Designing a minibinder against a bacterial glutathione peroxidase

The target is a glutathione peroxidase from Pseudoalteromonas, and the binder is a 75-residue minibinder.

Target sequence: MDNIYRYSIDLLNGKKLPMSTFEGKTLLIVNIASKCSFANQVAGLESLYREYKKDGFEILAVPCDQFGHSEPLSGEPLLDSYNKYFTASFYISQKHHVLGPDAHPIFNYLKTHTRGIVQNRAIKWNFTKFLVNSKGELVARYAPRTKPESLKTAIESQLYDESRLVQLAKV
Starting binder sequence: QSDAEDLIGFLNELLGVVKRGEFTAEQAYDAIKEFGVDLEVDKNGNVTFKSEVPLSDDEFAEVKSILQEIVRTLQ

The two are predicted to dock like this:
């Protein structure tokens, strides 16, 4: 079972989220930082989520402080900060590392399972995006400067793939 | 915020990271390339670059200045 569904992650609200929650869904995983110059992308992520959530699209945002210390808070203070400064209705996890020995296992999977990649692709900055198909497999990785709104075609390709639609109809 | 503003914001944040000794030279150059900047540094440490992001003359000068400071700090 070489997919993300064997992992779990604690949400910012304290609940434990099994990644199997996303079975049958198209998922975008993003490492984020609220004090980064790219924090305006959170609004773009929310707009993207609201557009496609009814068709089976989900976002999991993972706060991370490893790139410029631009996510200084954790726990309840972090939740309070996000509630005060952002409109984000998608899933947000607790703060985690994405590099090094303390990296969350999901990111170790994501950096080594990029389709068509011969070498390990280290995460290089805040707002790296990972598109995961309805079978929990990584299908694309996007650089930090790629804006959320530019991902619409790739998301639609996964959501409206005939193979996925046939599989969902069997339920 | 424009693509040029995003690039300048990234480079200023990277300069901070480099000044604190948190990135190796390899990590810094990899991040710069990820943001669409092809950086060249001559034997005297002077920078030239090409950017995938369109830049005004003022923005080009600002990007060059920040890149020069990053390179100087990494030496």
């Amino acid at each position: 079972m070489d997919n993300i569904y064997r992992y779990s992650i604690d949400l910012l609200n304290g609940k434990k989220l099994p990644m199997s929650t996303f079975e049958g869904k198209t998922l975008l995983i993003v490492n984020i930082a609220s004090k980064c110059s790219f924090a305006n992308q959170v609004a773009g992520l929310e707009s993207l989520y609201r557009e496609y959530k009814k068709d089976g699209f989900e976002i999991l945002a993972v706060p991370c402080d490893q790139f410029g210390h631009s996510e200084p808070l954790s726990g309840e203070p972090l939740l309070d900060s996000y509630n005060k400064y952002f409109t984000a209705s998608f899933y947000i996890s607790q703060k985690h590392h994405v590099l090094g020995p303390d990296a969350h296992p999901i990111f170790n999977y994501l950096k080594t399972h990029t389709r068509g990649i011969v070498q390990n692709r280290a995460i290089k900055w805040n707002f790296t995006k990972f598109l995961v198909n309805s079978k929990g497999e990584l299908v694309a990785r996007y650089a930090p400067r790629t804006k959320p709104e530019s991902l619409k075609t790739a998301i639609e390709s996964q959501l409206y793939d005939e193979s996925r639609l046939v599989q969902l109809a069997k339920v | 915020q424009s693509d040029a503003e995003d690039l300048i914001g990234f480079l200023n944040e990277l300069l901070g990271v480099v000044k604190r000794g948190e990135f190796t030279a390899e990590q810094a150059y990899d991040a710069i390339k990820e943001f669409g900047v092809d950086l060249e540094v001559d034997k005297n440490g002077n920078v030239t670059f090409k950017s995938e992001v369109p830049l005004s003359d003022d923005e080009f000068a600002e990007v060059k200045s920040i890149l020069q400071e990053i390179v100087r700090t990494l030496q």

Every structure and every binding outcome described here was computed, not measured, and would need experiments to confirm it.

1. The first mutant carried a single edit, Val17 to Tyr. Val17 sat on the binder's first helix, where its small, greasy side chain packed against the target's Trp125. Introducing Val17 to Tyr was predicted to lower binding to the target, so the starting design remained the best design so far. The model gave no reliable placement for Tyr17, so its contacts can't be read. One plausible reason is size: Tyr is much bulkier than Val and also carries a polar hydroxyl.

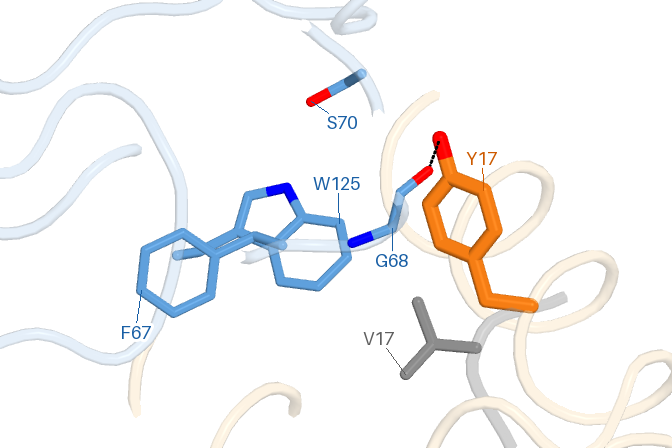
Val17 to Tyr on the binder, with the old side chain in gray, the new one in orange, and the target's Phe67, Gly68, Ser70 and Trp125 in blue. Only one of the repeated predictions is pictured each time, with dashes for its possible hydrogen bonds; the text counts only contacts that most of the models share.

2. The next mutant changed Phe10 to Ala, again on the binder's first helix. Phe10 had packed its large aromatic ring on the target's Trp125. For Phe10 to Ala, the predicted affinity showed a large gain, and this mutant became the best design so far. Ala10 lost the contact with Trp125 but packed on the target's Phe38, and its backbone hydrogen-bonded to the target's Ser37. Elsewhere, the backbones of binder residues Asp6 and Glu34 gained hydrogen bonds to the target's Ser37 and Arg145, and binder Glu52 now packed on Arg145. There were losses too: binder Glu13 gave up one of its hydrogen bonds to Ser37, and binder Phe35 no longer packed on the target's Pro144 or Arg145. The likely reason is that a smaller side chain at position 10 relieved crowding and let other contacts form.

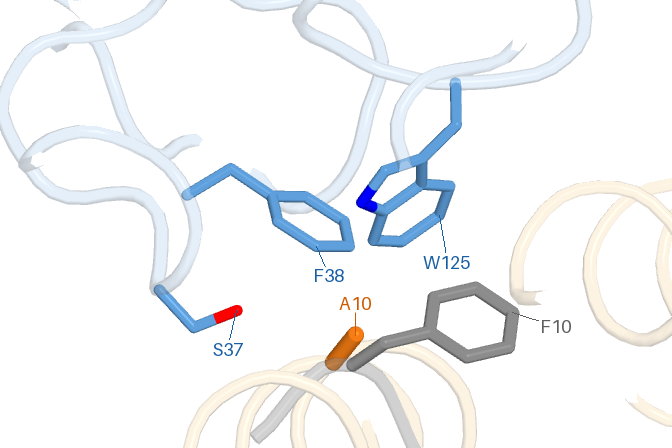
Phe10 to Ala on the binder, shown with the target's Ser37, Phe38 and Trp125.

3. Two edits came together here, Leu14 to Phe and Val17 to Ala. Both residues were on the binder's first helix, and both packed on the target's Trp125. Relative to the best design so far, the pair was predicted to weaken the association with the target greatly, and it was not kept. Phe14 and Ala17 both still packed on Trp125, so the damage showed elsewhere. Binder Asp6 lost its backbone hydrogen bond to Ser37, binder Glu22 stopped packing on the target's His69, and binder Phe23 stopped packing on the target's Phe67. Binder Glu13 did gain a hydrogen bond to Ser37. Moving bulk from position 17 to position 14 may have upset the neighboring contacts, but the mutant can't show which edit mattered more.

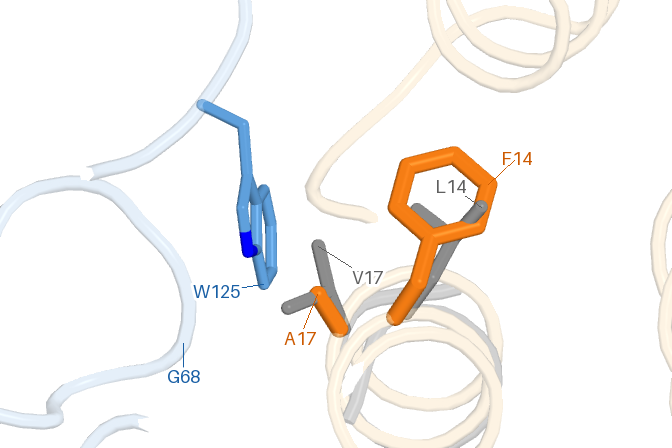
Leu14 to Phe and Val17 to Ala on the binder, shown with the target's Gly68 and Trp125.

4. This mutant had one edit, Glu34 to Asn, on the binder's second helix. Glu34 packed on the target's Lys124 and Pro144, and its backbone hydrogen-bonded to Arg145. With Asn34 in place, the binder was predicted to bind the target far less readily, and the best design so far stood. No trustworthy position emerged for Asn34, so there are no new contacts to compare. Asn is shorter than Glu and has no negative charge, which probably makes it a poorer partner for the positively charged Lys124.

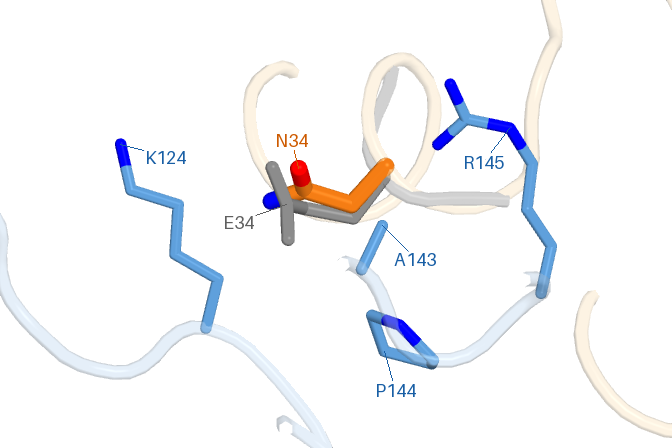
Glu34 to Asn on the binder, laid onto the earlier design's pose, with the target's Lys124, Ala143, Pro144 and Arg145.

5. Three edits were combined: Glu13 to Asn, Arg20 to Gln and Glu22 to Asp. Glu13, on the first helix, packed on the target's Cys36, Ser37 and Trp125, and its side chain hydrogen-bonded to the backbone of Ser37. Arg20, near the end of that helix, made only slight contact with the target's Gly68 and His69. Glu22, in the loop that follows, packed on His69 and hydrogen-bonded to it. Introducing all three was predicted to lower binding to the target severely, and none was carried forward. The model was unsure of the new arrangement at all three positions. Asn and Asp are each shorter than the Glu they replaced, so lost reach is a reasonable guess, though the edits can't be separated.

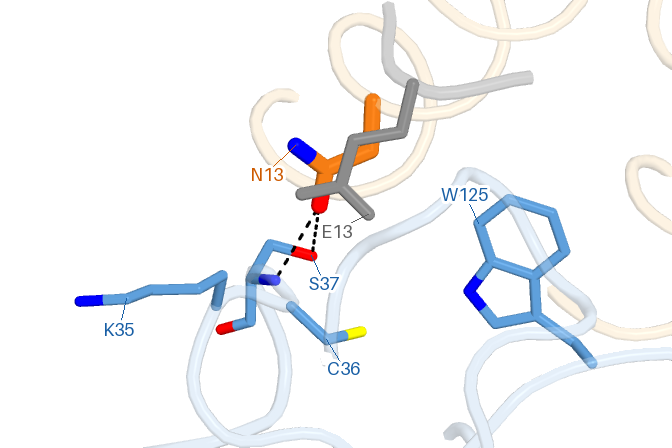
Glu13 to Asn on the binder, shown with the target's Lys35, Cys36, Ser37 and Trp125.

6. The next mutant paired Asp6 to Ile with Thr48 to Val. Asp6, on the first helix, packed on the target's Phe38, and its backbone hydrogen-bonded to Ser37. Thr48, on the binder's second strand, had no lasting contact with the target. For this pair the predicted affinity showed a clear gain, and both edits were carried forward in a new best design so far. The listed contacts were unchanged: Ile6 kept the backbone hydrogen bond and the packing on Phe38, and Val48 still had no steady partner. A greasy Ile probably suits an aromatic neighbor better than a charged Asp does, but Thr48 to Val was never tested apart from it.

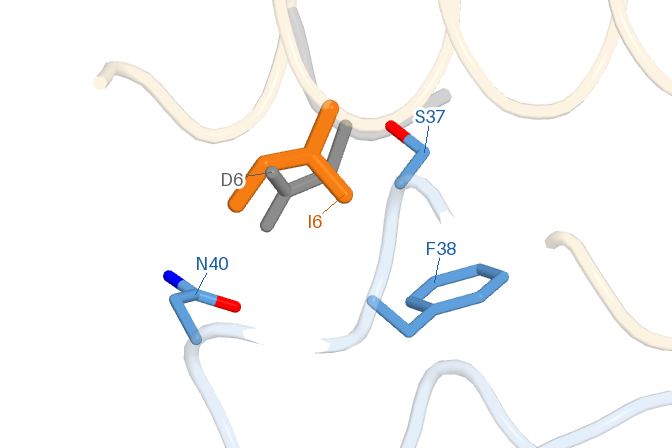
Asp6 to Ile on the binder, shown with the target's Ser37, Phe38 and Asn40.

7. Three edits followed: Lys33 to Met, Glu40 to Asp and Leu67 to Ile. Lys33, on the second helix, only grazed the target's Arg145. Glu40, on the first strand, and Leu67, on the third helix, had no steady contact with the target. Relative to the best design so far, the trio was predicted to strengthen the association with the target, and all three edits were kept. Met33 now made a backbone hydrogen bond to Arg145, while Asp40 and Ile67 remained without steady target contacts. Removing a positive charge close to the positively charged Arg145 may have helped, although the other two edits could have contributed.

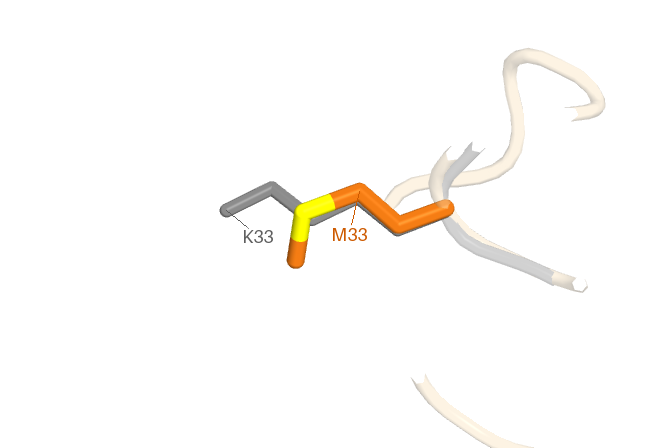
Lys33 to Met on the binder, with no target residue close enough to be drawn.

8. This mutant combined Asp3 to Asn, Ala10 to Glu and Gly36 to Ala. Asp3, near the start of the first helix, formed a salt bridge with the target's Lys147. Ala10 packed on Phe38, and Gly36, in the loop after the second helix, lay close to Arg145 with little real contact. With these edits the binder was predicted to bind the target far less readily, and the best design so far was unchanged. None of the three new residues could be placed with confidence. Two of the changes look costly on simple grounds, since Asn can't form a salt bridge and Glu brings bulk and charge to a spot beside the aromatic Phe38.

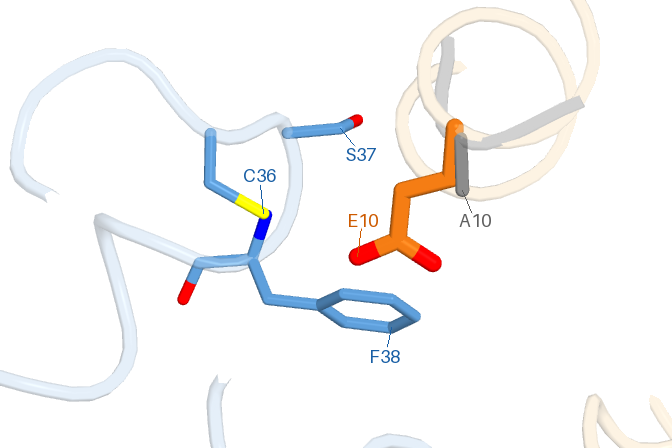
Ala10 to Glu on the binder, laid onto the earlier design's pose, with the target's Cys36, Ser37 and Phe38.

9. The edits here were Gln1 to Glu, Ala10 to Phe and Asp30 to Gln. Gln1, at the binder's flexible start, touched Ser37 only lightly. Ala10 packed on Phe38. Asp30, on the second helix, packed on the target's Lys124 and formed a salt bridge with it. Introducing the three together was predicted to lower binding to the target by a wide margin, and they were dropped. The new contacts could not be resolved. The set put back the bulky Phe10 of the starting design and removed the charge that paired with Lys124, and either change could plausibly hurt.

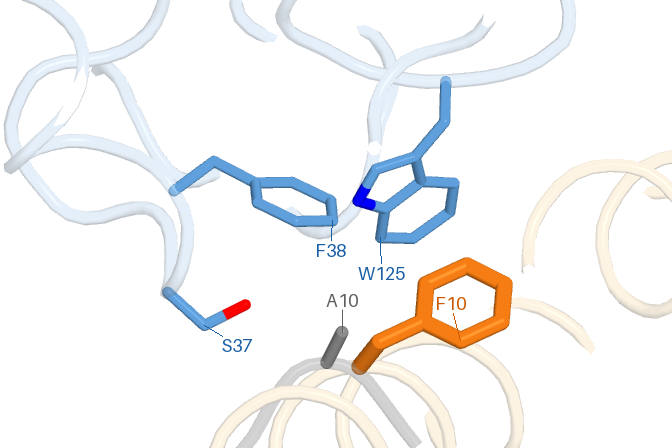
Ala10 to Phe on the binder, shown with the target's Ser37, Phe38 and Trp125.

10. Another triple mutant brought in Asp3 to Tyr, Asp30 to Glu and Phe35 to His. Asp3 held its salt bridge with Lys147, and Asp30 both packed on Lys124 and paired with its charge. Phe35, at the end of the second helix, packed on the target's Phe38 and Trp125. For this set the predicted affinity showed a large loss, and the best design so far stayed in place. The model offered no dependable view of the three replacements. Tyr3 can't supply the negative charge that Lys147 had been paired with, and His35 is more polar than Phe beside two aromatic residues, but the blame can't be divided.

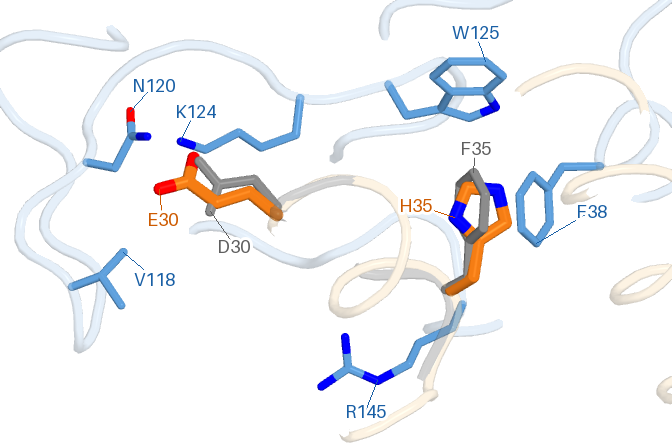
Asp30 to Glu and Phe35 to His on the binder, laid onto the earlier design's pose, with the target's Phe38, Val118, Asn120, Lys124, Trp125 and Arg145.

11. This mutant paired Glu26 to Pro with Glu34 to Ala, both on the second helix. Glu26 had no steady contact with the target, while Glu34 packed on Lys124 and Pro144 and made its backbone hydrogen bond to Arg145. Relative to the best design so far, the pair was predicted to weaken the association with the target, and it was set aside. Ala34 kept Pro144 and the backbone hydrogen bond but lost Lys124, and binder Asp30 lost its salt bridge with that same lysine. Losing negative charge near Lys124 is a likely factor, though proline often disturbs helices and may have added to the harm.

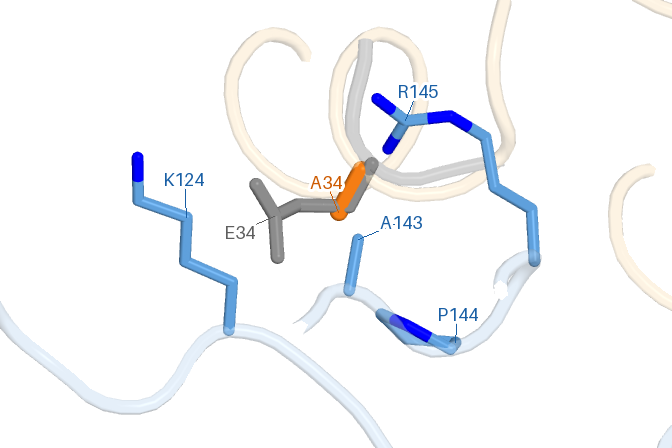
Glu34 to Ala on the binder, shown with the target's Lys124, Ala143, Pro144 and Arg145.

12. Two acidic residues changed at once, Glu13 to Lys and Glu34 to Asp. Glu13 packed on Cys36 and Ser37, with its side chain hydrogen-bonded to the backbone of Ser37. Glu34 had its usual contacts with Lys124, Pro144 and Arg145. Carrying both edits, the binder was predicted to bind the target far less readily, and neither was adopted. Neither new side chain settled into a believable pose. Lys13 reversed the charge at its position, while Asp34 kept its charge but was shorter, so reach may matter at position 34 as well as charge.

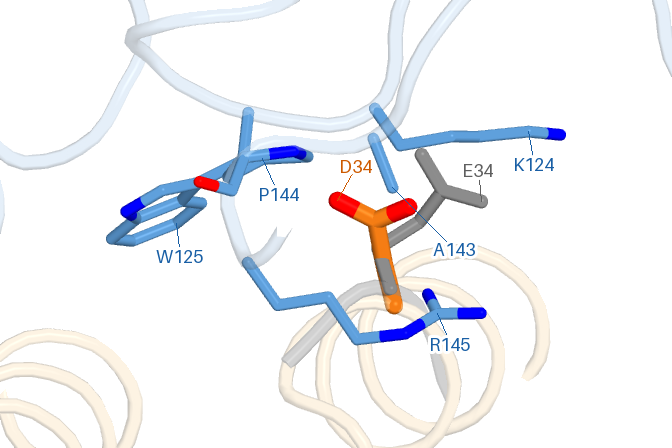
Glu34 to Asp on the binder, laid onto the earlier design's pose, with the target's Lys124, Trp125, Ala143, Pro144 and Arg145.

13. Here Glu13 to Ser was made alone. Glu13 still packed on Cys36 and Ser37 and hydrogen-bonded through its side chain to the backbone of Ser37. Introducing Glu13 to Ser was predicted to lower binding to the target, and the best design so far was kept. Ser13 had only faint contact with the target's Gly68, Ser70 and Trp125, and the earlier contacts were gone. Ser is polar but much shorter than Glu, so it probably could not reach the same partners.

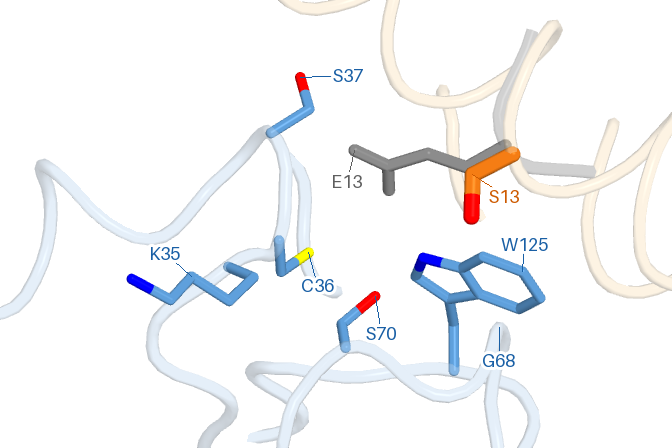
Glu13 to Ser on the binder, shown with the target's Lys35, Cys36, Ser37, Gly68, Ser70 and Trp125.

14. The next mutant joined Glu13 to Gln with Glu26 to Gln. Glu13 had the same contacts with Cys36 and Ser37 as before, and Glu26 had no steady contact with the target. For this pair the predicted affinity was at parity, so the best design so far was left as it was. The side chain of Gln13 hydrogen-bonded to the backbones of the target's Lys35 and Ser37 and packed on Cys36, and binder Ala10 gained a backbone hydrogen bond to Ser37. Gln is about as long as Glu and can also hydrogen-bond, which suggests that the negative charge at position 13 is not essential.

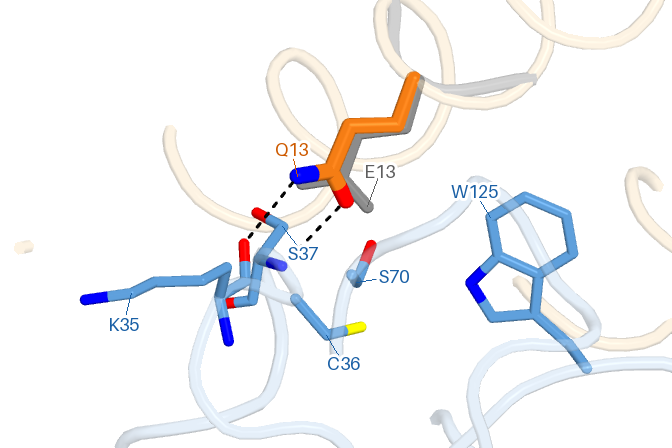
Glu13 to Gln on the binder, shown with the target's Lys35, Cys36, Ser37, Ser70 and Trp125.

15. This mutant combined Asp3 to Val, Ile6 to Thr and Glu13 to Phe, all on the first helix. Asp3 formed the salt bridge with Lys147, Ile6 packed on Phe38 with its backbone hydrogen-bonded to Ser37, and Glu13 held Cys36 and Ser37. Relative to the best design so far, the three edits were predicted to weaken the association with the target greatly, and none was kept. Their new contacts could not be modelled with confidence. Val3 has no charge to offer Lys147, and Phe13 can't hydrogen-bond through its side chain, so several losses may have added up.

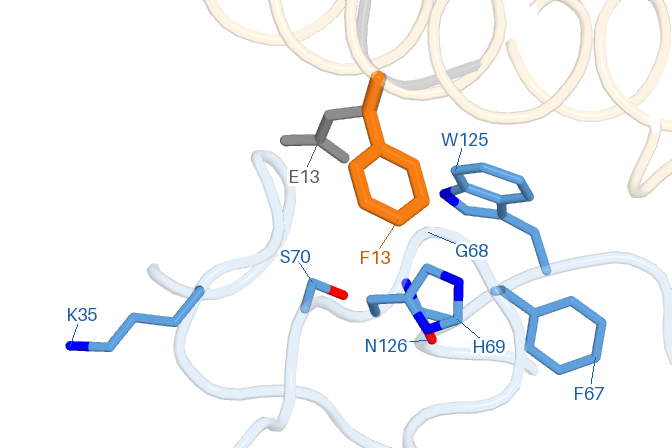
Glu13 to Phe on the binder, laid onto the earlier design's pose, with the target's Phe67, Gly68, His69, Ser70, Trp125 and Asn126.

The overall best was the mutant from the seventh paragraph, predicted to bind far better than the starting design. It carries Asp6 to Ile, Phe10 to Ala, Lys33 to Met, Glu40 to Asp, Thr48 to Val and Leu67 to Ile.

Final binder sequence: QSDAEILIGALNELLGVVKRGEFTAEQAYDAIMEFGVDLDVDKNGNVVFKSEVPLSDDEFAEVKSIIQEIVRTLQ

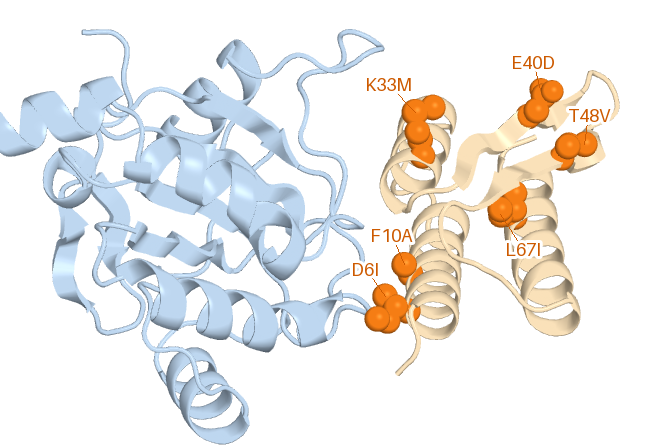
The whole final complex, with the target in pale blue, the binder in pale orange, and the side chains that differ from the start shown as orange spheres.

What this target wants from a binder, as far as the predictions go, is a close-fitting first helix and well-placed negative charge. On that helix they favor a small residue at position 10, beside the target's Phe38. Replacing Phe with Ala there was the clearest single gain, and the mutants that put Phe or Glu at this position did badly, though always with other edits. Position 6 seems to suit a greasy side chain such as Ile. Position 17 favors Val over the bulkier Tyr, next to Trp125. Leu14 is best left alone for now, since it was changed only alongside Val17.

Position 13 needs a side chain long enough to hydrogen-bond to the backbone of the target's Ser37. Glu and Gln looked equivalent, while Ser alone fell short. Asn, Lys and Phe appeared only in groups that fared poorly.

The target's basic residues call for acidic partners. The predictions favor Glu at position 34, near Lys124: Asn alone was much worse, and Ala and Asp did poorly in combination. They also favor keeping Asp3 opposite Lys147 and Asp30 opposite Lys124, although neither was ever changed by itself. At position 33, close to Arg145, an uncharged Met looks preferable to Lys, again with other edits present. Phe35 is probably worth keeping against Phe38 and Trp125.

The things to avoid are extra bulk at positions 10 and 17, shortened side chains at 13 and 34, and the loss of negative charge facing Lys124 and Lys147.